# Side-chain replacements in a minibinder against a Flavobacterium YceI-like protein

The target is a lipid/polyisoprenoid-binding YceI-like domain-containing protein from Flavobacterium, and the sequence shown may cover one domain of it.

Target sequence: MSRRTELASAVATIKAKRNGAVPRVGQVELTDKTLYLNVAIKGQGGTVGIVDVNTKREVGVTNFDGNKLNAGRDYIIDSIRILRGSNASANLRNEVWDATHINSNKLFDAAFLNAELRIKQDGNVLTDMPITDLTGDTTNFFRNLSTSPLIRSNMEFEIEIEYPKGVAVATTAEVNVRFEFRVHQAKR

Starting binder, 64 residues with four helices: SPDEDMRIQLLAAARMAEHEDYEHGLSQFKAVLRRNGYSDAEIERIARAAKSAGFRRYVRLAFQ

The predicted pose of the binder on its target:
């Protein structure tokens, strides 16, 4: 089968199953973006939203601005990682982040290491992963996501940490973490 | 809409496969097709055609 015939057949396969209205053909600009959020986790327990309507962009701390994307901008999550602060800075913008130390045993509170990260929008769980699935022991580790979860524009989303029941990070723990989300920004 | 979601998810996977990490992008591309109801045989034919023609070009043609 020629390359042209094979391509036409494969295109027809998609079109045959799309059964609904043809989406408007519009130009979509894809941009690489890393969303990040530095958090002091001391005292956390239960289910904690780490991004909400009051989250303010601050260089060196987070580039999230609230918990709703601007209209016309959807994010497709490619991969996630968690970094550990290595100098326990009281000021999150002064922290030093090192992926290679995340597995240094109890440097994080056990509650955090046994927690789950969850991303949700409109009642749907987009990503649901144990914290230890997002830590790595190699340089440049990012946990790749195969399902291409999508956060829609102009709608509130949630990013939560769910701690084990009856367990909390000690209020005296001087532990800082950084969440990084590599995304494709789809802009219309 | 589910078709628009599939389109942009496939475009993102296509960009990943062509420009960043082929195996990762291919895995994403196939997973999007599977959750949208394509069989293993259909997915392999589509992936083969997209590899040959270019993943982004395939997606553009498929959603014209």
């Amino acid at each position: 089968m020629s390359r042209r015939t094979e391509l036409a057949s494969a295109v027809a396969t998609i079109k045959a199953k799309r059964n609904g209205a043809v989406p408007r053909v519009g130009q979509v600009e894809l941009t690489d973006k890393t969303l990040y959020l530095n958090v002091a986790i001391k005292g956390q327990g239960g289910t904690v939203g780490i991004v909400d309507v009051n989250t303010k962009r601050e260089v060196g701390v987070t580039n999230f601005d609230g918990n709703k994307l601007n209209a016309g901008r959807d994010y497709i999550i490619d991969s996630i990682r968690i970094l550990r602060g290595s100098n326990a800075s009281a000021n999150l913008r002064n922290e030093v982040w090192d992926a290679t130390h995340i597995n240094s045993n109890k440097l994080f509170d056990a509650a955090f290491l046994n927690a789950e990260l969850r991303i949700k929008q409109d009642g749907n769980v987009l990503t649901d992963m144990p914290i230890t699935d997002l830590t790595g022991d190699t340089t440049n580790f990012f946990r790749n996501l195969s399902t291409s979860p999508l956060i829609r524009s102009n709608m509130e989303f949630e990013i939560e940490i769910e701690y084990p029941k009856g367990v909390a990070v000690a209020t005296t723990a001087e532990v800082n973490v950084r969440f990084e989300f590599r995304v494709h920004q789809a802009k219309r | 809409s589910p078709d628009e979601d599939m389109r942009i998810q496939l475009l993102a996977a296509a960009r990943m496969a062509e420009h960043e990490d082929y195996e990762h992008g291919l895995s994403q591309f196939k997973a999007v097709l599977r959750r949208n109801g394509y069989s293993d045989a259909e997915i392999e034919r589509i992936a083969r055609a997209a590899k040959s023609a270019g993943f982004r070009r395939y997606v553009r043609l498929a959603f014209q």

The site includes a helical face bearing target L7, A10, V11 and I14, and the following loop from R18 to P23. It extends onto a strand surface where nonpolar target L30, I76 and A186 lie among D32, D74, D78 and H184, bordered by loop residues between target N144 and R152.

All structures and binding effects described here are computed predictions rather than experimental measurements. Each mutant is compared with its parent, the best design up to that point. Residues belong to the binder unless marked as the target's.

## 1. D5R, A31V and A49T

Together, D5R, A31V and A49T greatly reduce predicted target engagement. In the parent, D5 in helix 1 forms a salt bridge with target R152, A31 grazes target S146, and A49 rests against target E6. The mutant has no reliable bound pose. Repulsion between R5 and target R152 is plausible, but the replacements cannot be separated, and none is kept.

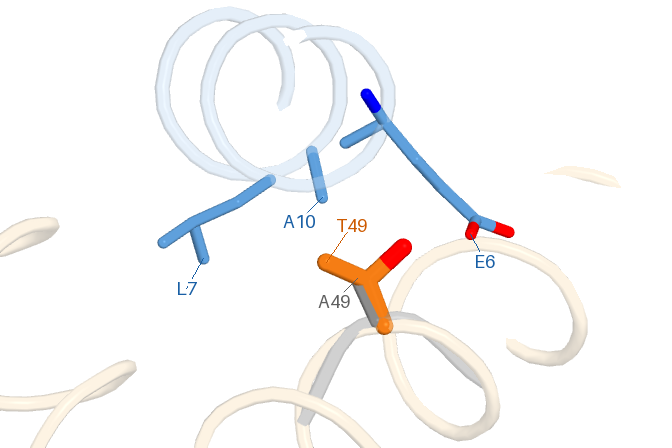
A49T laid onto the parent's pose near target E6, L7 and A10, with the old side chain gray, the new one orange and target residues blue. Dashes in these pictures mark polar contacts in a single prediction; the discussion ignores those that don't recur across predictions.

## 2. L61G

The L61G replacement sharply reduces predicted affinity and is dropped. L61 in helix 4 lies against target L7, and with glycine the binder cannot be placed with confidence. Glycine removes the nonpolar side chain and tends to destabilize helices, so both effects may contribute.

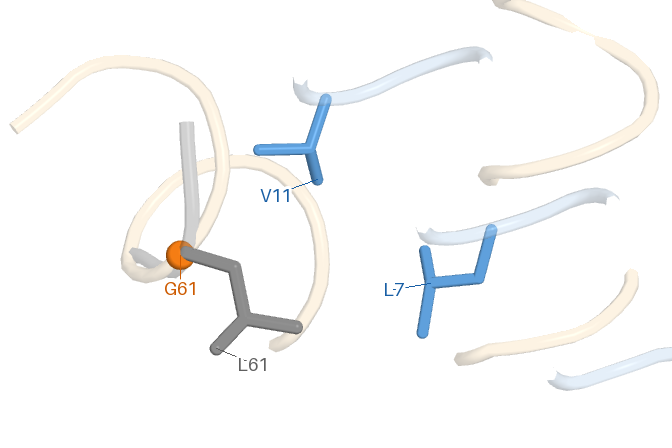
L61G laid onto the parent's pose, beside target L7 and V11.

## 3. D3L, V32S and R57A

Against the parent, D3L, V32S and R57A are predicted to give a far poorer binder. D3 in helix 1 contacts target R18 and P23, while V32 and R57 only brush target S148 and L7, respectively. No dependable complex emerges to show which change matters, and the parent is retained.

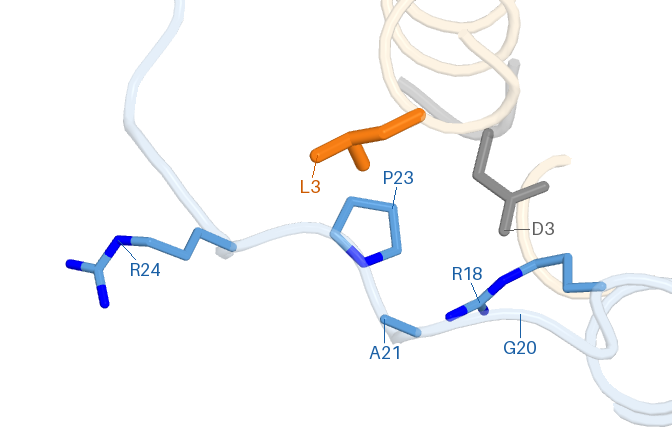
D3L laid onto the parent's pose, near target R18, P23 and R24.

## 4. A12T, S52T and F63W

With A12T, S52T and F63W in place, predicted binding falls. In the parent, A12 sits against target I76 and H184, S52 hydrogen-bonds to target R3, and F63 covers target I14 and R18. Each replacement adds bulk at an existing contact, which suggests crowding, but the mutant's pose is too uncertain to confirm it. None is carried forward.

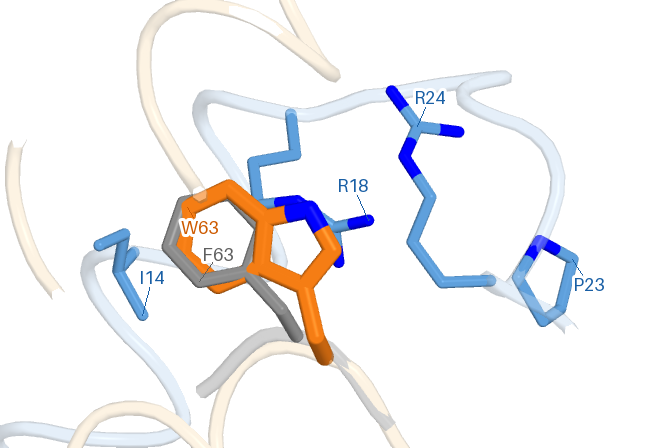
F63W with target I14, R18, P23 and R24.

## 5. Y58F

Y58F greatly improves predicted target engagement, and this mutant becomes the parent. Y58 in helix 4 lies against target L7, A10, V11 and I14 and hydrogen-bonds to the backbone of target A10. Phenylalanine keeps the packing and gives up the hydrogen bond. A likely explanation is that burying a hydroxyl in this nonpolar patch costs more in lost hydration than the bond repays.

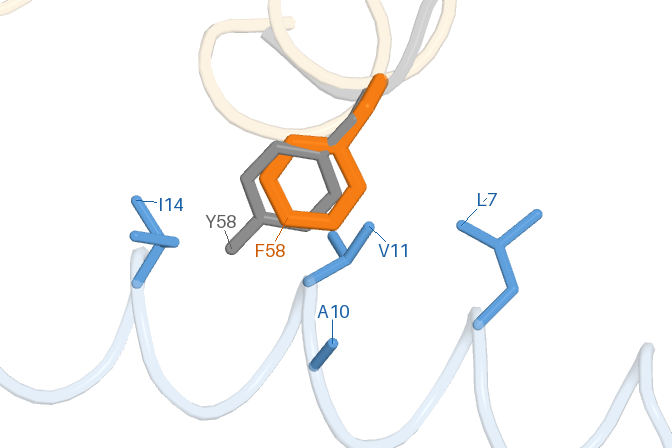
Y58F among target L7, A10, V11 and I14.

## 6. M16R

The M16R replacement is about neutral with respect to predicted affinity and is not adopted here. M16 in helix 1 makes marginal contact with target D78 and H184, whereas arginine forms a salt bridge with that aspartate. The cost of desolvating the charges and ordering a flexible side chain may offset the attraction.

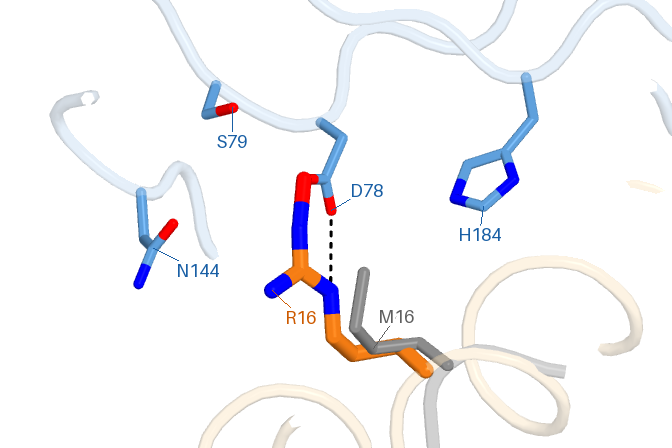
M16R with target D78, S79, N144 and H184.

## 7. R35E

R35E is predicted to leave the binder far weaker than the parent, which stands. R35 in helix 2 hydrogen-bonds to the backbone of target T147, and the mutant has no well-defined binding mode. Glutamate cannot replace arginine as a hydrogen-bond donor and also reverses the charge, either of which could account for the loss.

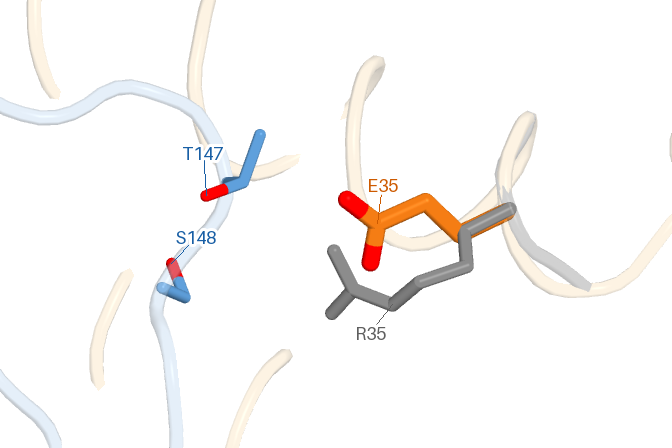
R35E laid onto the parent's pose, beside target T147 and S148.

## 8. L11M

With L11M in place, predicted binding falls, so leucine stays. L11 in helix 1 only skims target L30. Methionine packs against it more fully, but I8 and Q9 lose their contact with target L150. The longer side chain may shift the helix, gaining a local contact at its neighbors' expense.

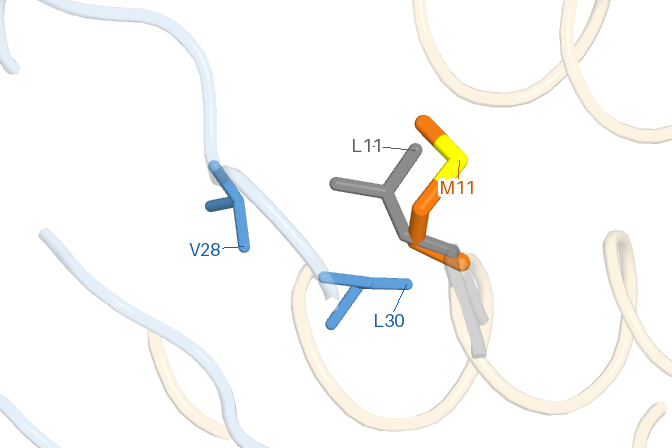
L11M beside target V28 and L30.

## 9. R7F

R7F improves modelled target engagement and is carried forward. In the parent, R7 in helix 1 hydrogen-bonds to the backbone of target R24. Phenylalanine instead settles against target V22, V25 and V28. Covering these valines with an aromatic ring probably returns more than a polar bond that must compete with water.

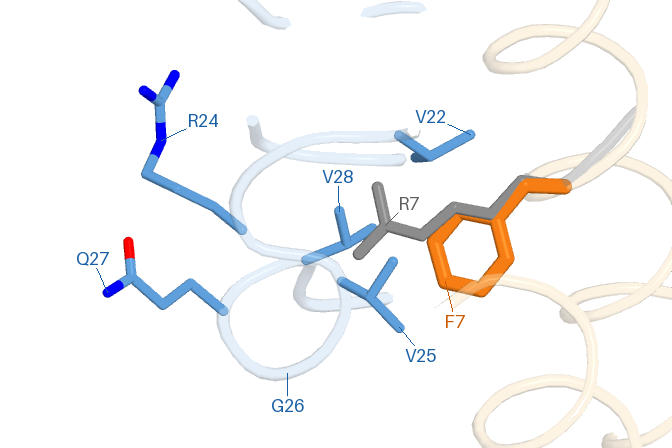
R7F with target V22, R24, V25 and V28.

## 10. L11F, V32E and F63Y

The L11F, V32E and F63Y replacements together strongly reduce predicted affinity and are discarded. In the current parent, L11 contacts target L30, V32 grazes target S148, and F63 lies on target I14 and R18. The mutant cannot be positioned reliably. Extra bulk at position 11, a charge at 32 and a hydroxyl at 63 are all possible causes.

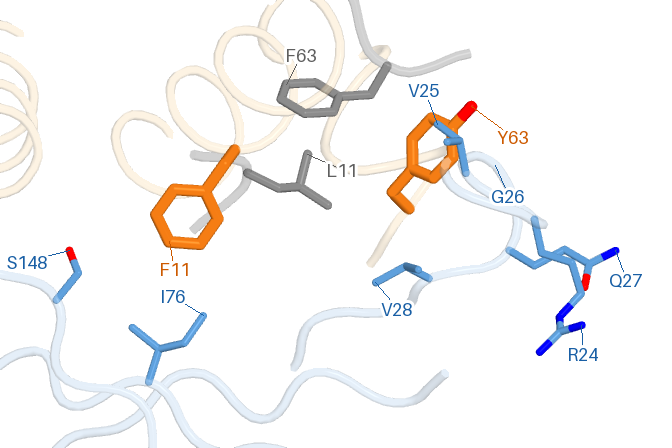
F63Y and L11F laid onto the parent's pose, with target R24 through V28, I76 and S148.

## 11. F58N

Against the parent, F58N is predicted to give a far poorer binder, and phenylalanine is kept. Asparagine still reaches target L7 but loses target A10, V11 and I14. Contacts with target R18 also rearrange, as A62 loses its backbone hydrogen bond and F63 its packing, while D3 gains a salt bridge and M6 a contact. I46 newly meets target A10. These gains apparently cannot compensate for a small polar side chain on the nonpolar patch.

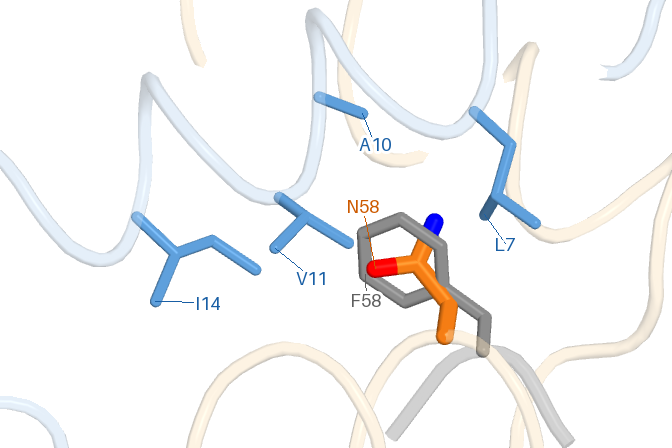
F58N among target L7, A10, V11 and I14.

## 12. I8F, E42Y and Q64V

With I8F, E42Y and Q64V in place, predicted binding falls steeply. At position 8, phenylalanine keeps target L150 and A186 and adds target P23, V28, D74 and R188, but loses target I76. In helix 3, Y42 gives up the salt bridge to target K17 and most of the contact with target T13. Terminal V64 packs more closely on target V25.

Nearby, Y38 switches its hydrogen bond from the backbone of target I14 to that of target T13, and I46 loses contact with the latter. The lost interactions may outweigh the new ones, although no single replacement can be blamed. The parent is retained.

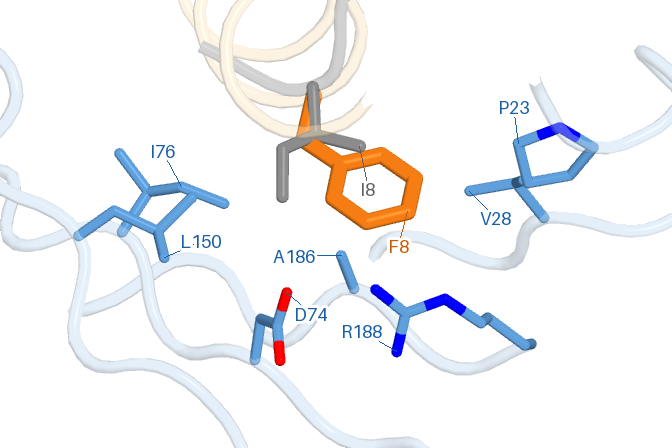
I8F with target P23, V28, D74, I76, L150, A186 and R188.

## 13. A62L

A62L greatly reduces predicted target engagement and is not kept. A62 in helix 4 contacts target I14, and its backbone hydrogen-bonds to target R18. Leucine adds target V11 but loses that bond. E4, I46 and F63 gain contacts, while F7 loses target V25 and V28 and I8 loses target L150. The larger side chain seems to act as a wedge that displaces helix 1.

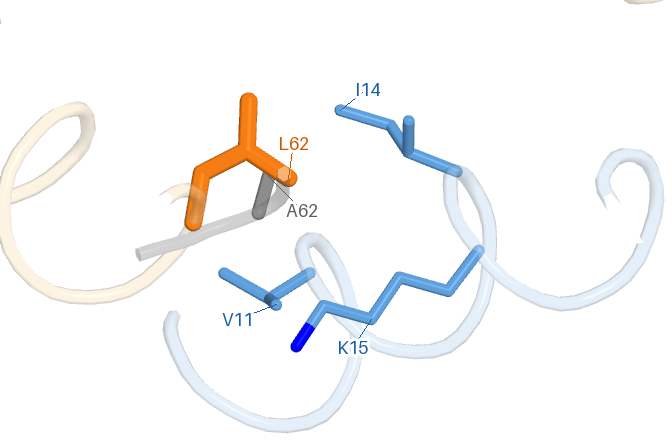
A62L beside target V11, I14 and K15.

## 14. L33E

The L33E replacement sharply reduces predicted affinity and is dropped. L33 in helix 2 scarcely reaches target I14, so direct contacts do little to explain why the mutant lacks a credible pose. The leucine may support the binder's own helical packing, where a charge would be costly.

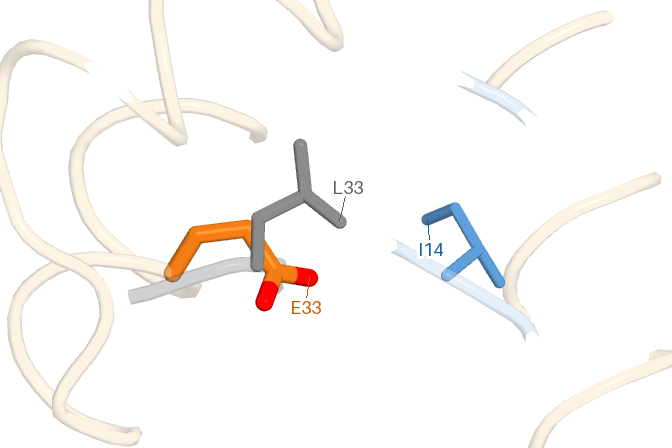
L33E laid onto the parent's pose, near target I14.

## 15. A31I

A31I is predicted to leave binding essentially unchanged, and the parent stands. A31 in helix 2 lightly touches target S146, while isoleucine packs against target S146 and T147. Extra nonpolar contact with these small polar loop residues appears to be worth little.

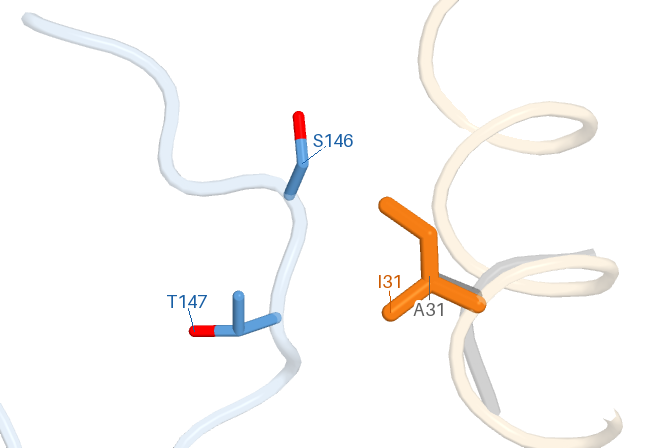
A31I beside target S146 and T147.

## 16. E4M, M16R and S27R

With E4M, M16R and S27R in place, predicted binding rises, and all three are carried forward. In helix 1, M4 trades a salt bridge with target R188 for packing against target V22 and R188. R16 gains a salt bridge with target D78, though it lies near the like charge of target R182. R27, like the serine, only grazes target S146. Elsewhere, R15 gains a hydrogen bond to target H184, and F63 reaches target V22.

M16R alone is about neutral in an earlier parent, which makes E4M a plausible contributor, but the gain can be assigned only to the combination.

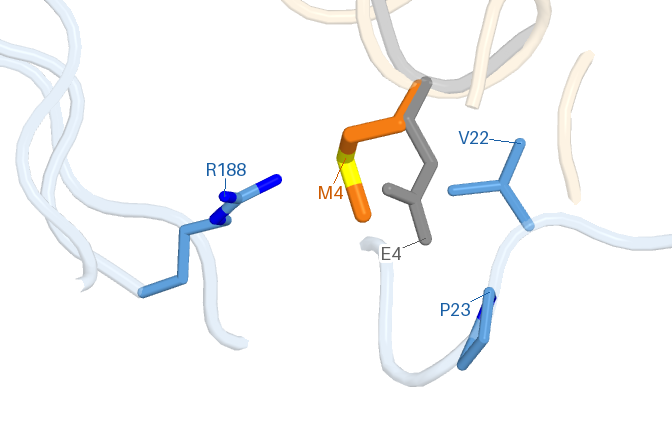
E4M with target V22, P23 and R188.

## 17. A12V

A12V greatly reduces predicted target engagement relative to the parent, and alanine stays. Valine keeps the contacts of helix 1 with target I76 and H184 and adds target L30. However, I8 loses target D74 and L150, and R15 loses its hydrogen bond to target H184. A branched side chain probably props the helix away from the strands, a reading consistent with the mutant that includes A12T.

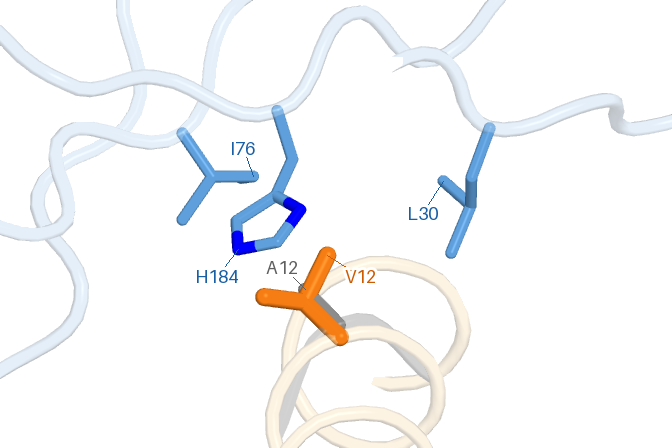
A12V with target L30, I76 and H184.

## The best design and what the target favors

The best design is mutant 16, which differs from the start by E4M, R7F, M16R, S27R and Y58F. It is predicted to bind far better than the starting binder, and its interface is modelled with confidence.

Final sequence: SPDMDMFIQLLAAARRAEHEDYEHGLRQFKAVLRRNGYSDAEIERIARAAKSAGFRRFVRLAFQ

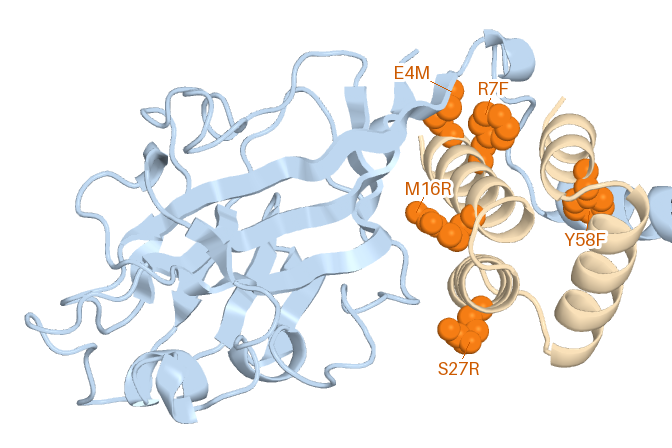
The whole final complex, with the target pale blue, the binder pale orange and the side chains that differ from the start as orange spheres.

The predictions favor nonpolar side chains of matching size on the target's nonpolar patches. The clearest case is position 58, facing target L7, A10, V11 and I14, where phenylalanine is strongly preferred to both tyrosine and asparagine. Phenylalanine also suits position 7, against target V22, V25 and V28, and leucine is preferred to glycine at 61. M4, I8 and F63 extend this packing, although their contributions are not isolated.

Around these patches, the predictions favor keeping a hydrogen-bond donor such as R35 for the backbone of target T147. The modelled interface also pairs D5 with target R152, R15 with target D32 and E42 with target K17, while R16, H24 and Q28 engage target D78. An added salt bridge at position 16 or extra packing at 31 brings no clear predicted benefit alone.

The predictions disfavor enlarging the alanines at 12 and 62, lengthening L11 to methionine, and placing glutamate at 33 or 35. A bulkier side chain can gain contacts of its own while loosening helix 1, so the favored replacements are those that improve the local fit and leave the rest of the interface seated.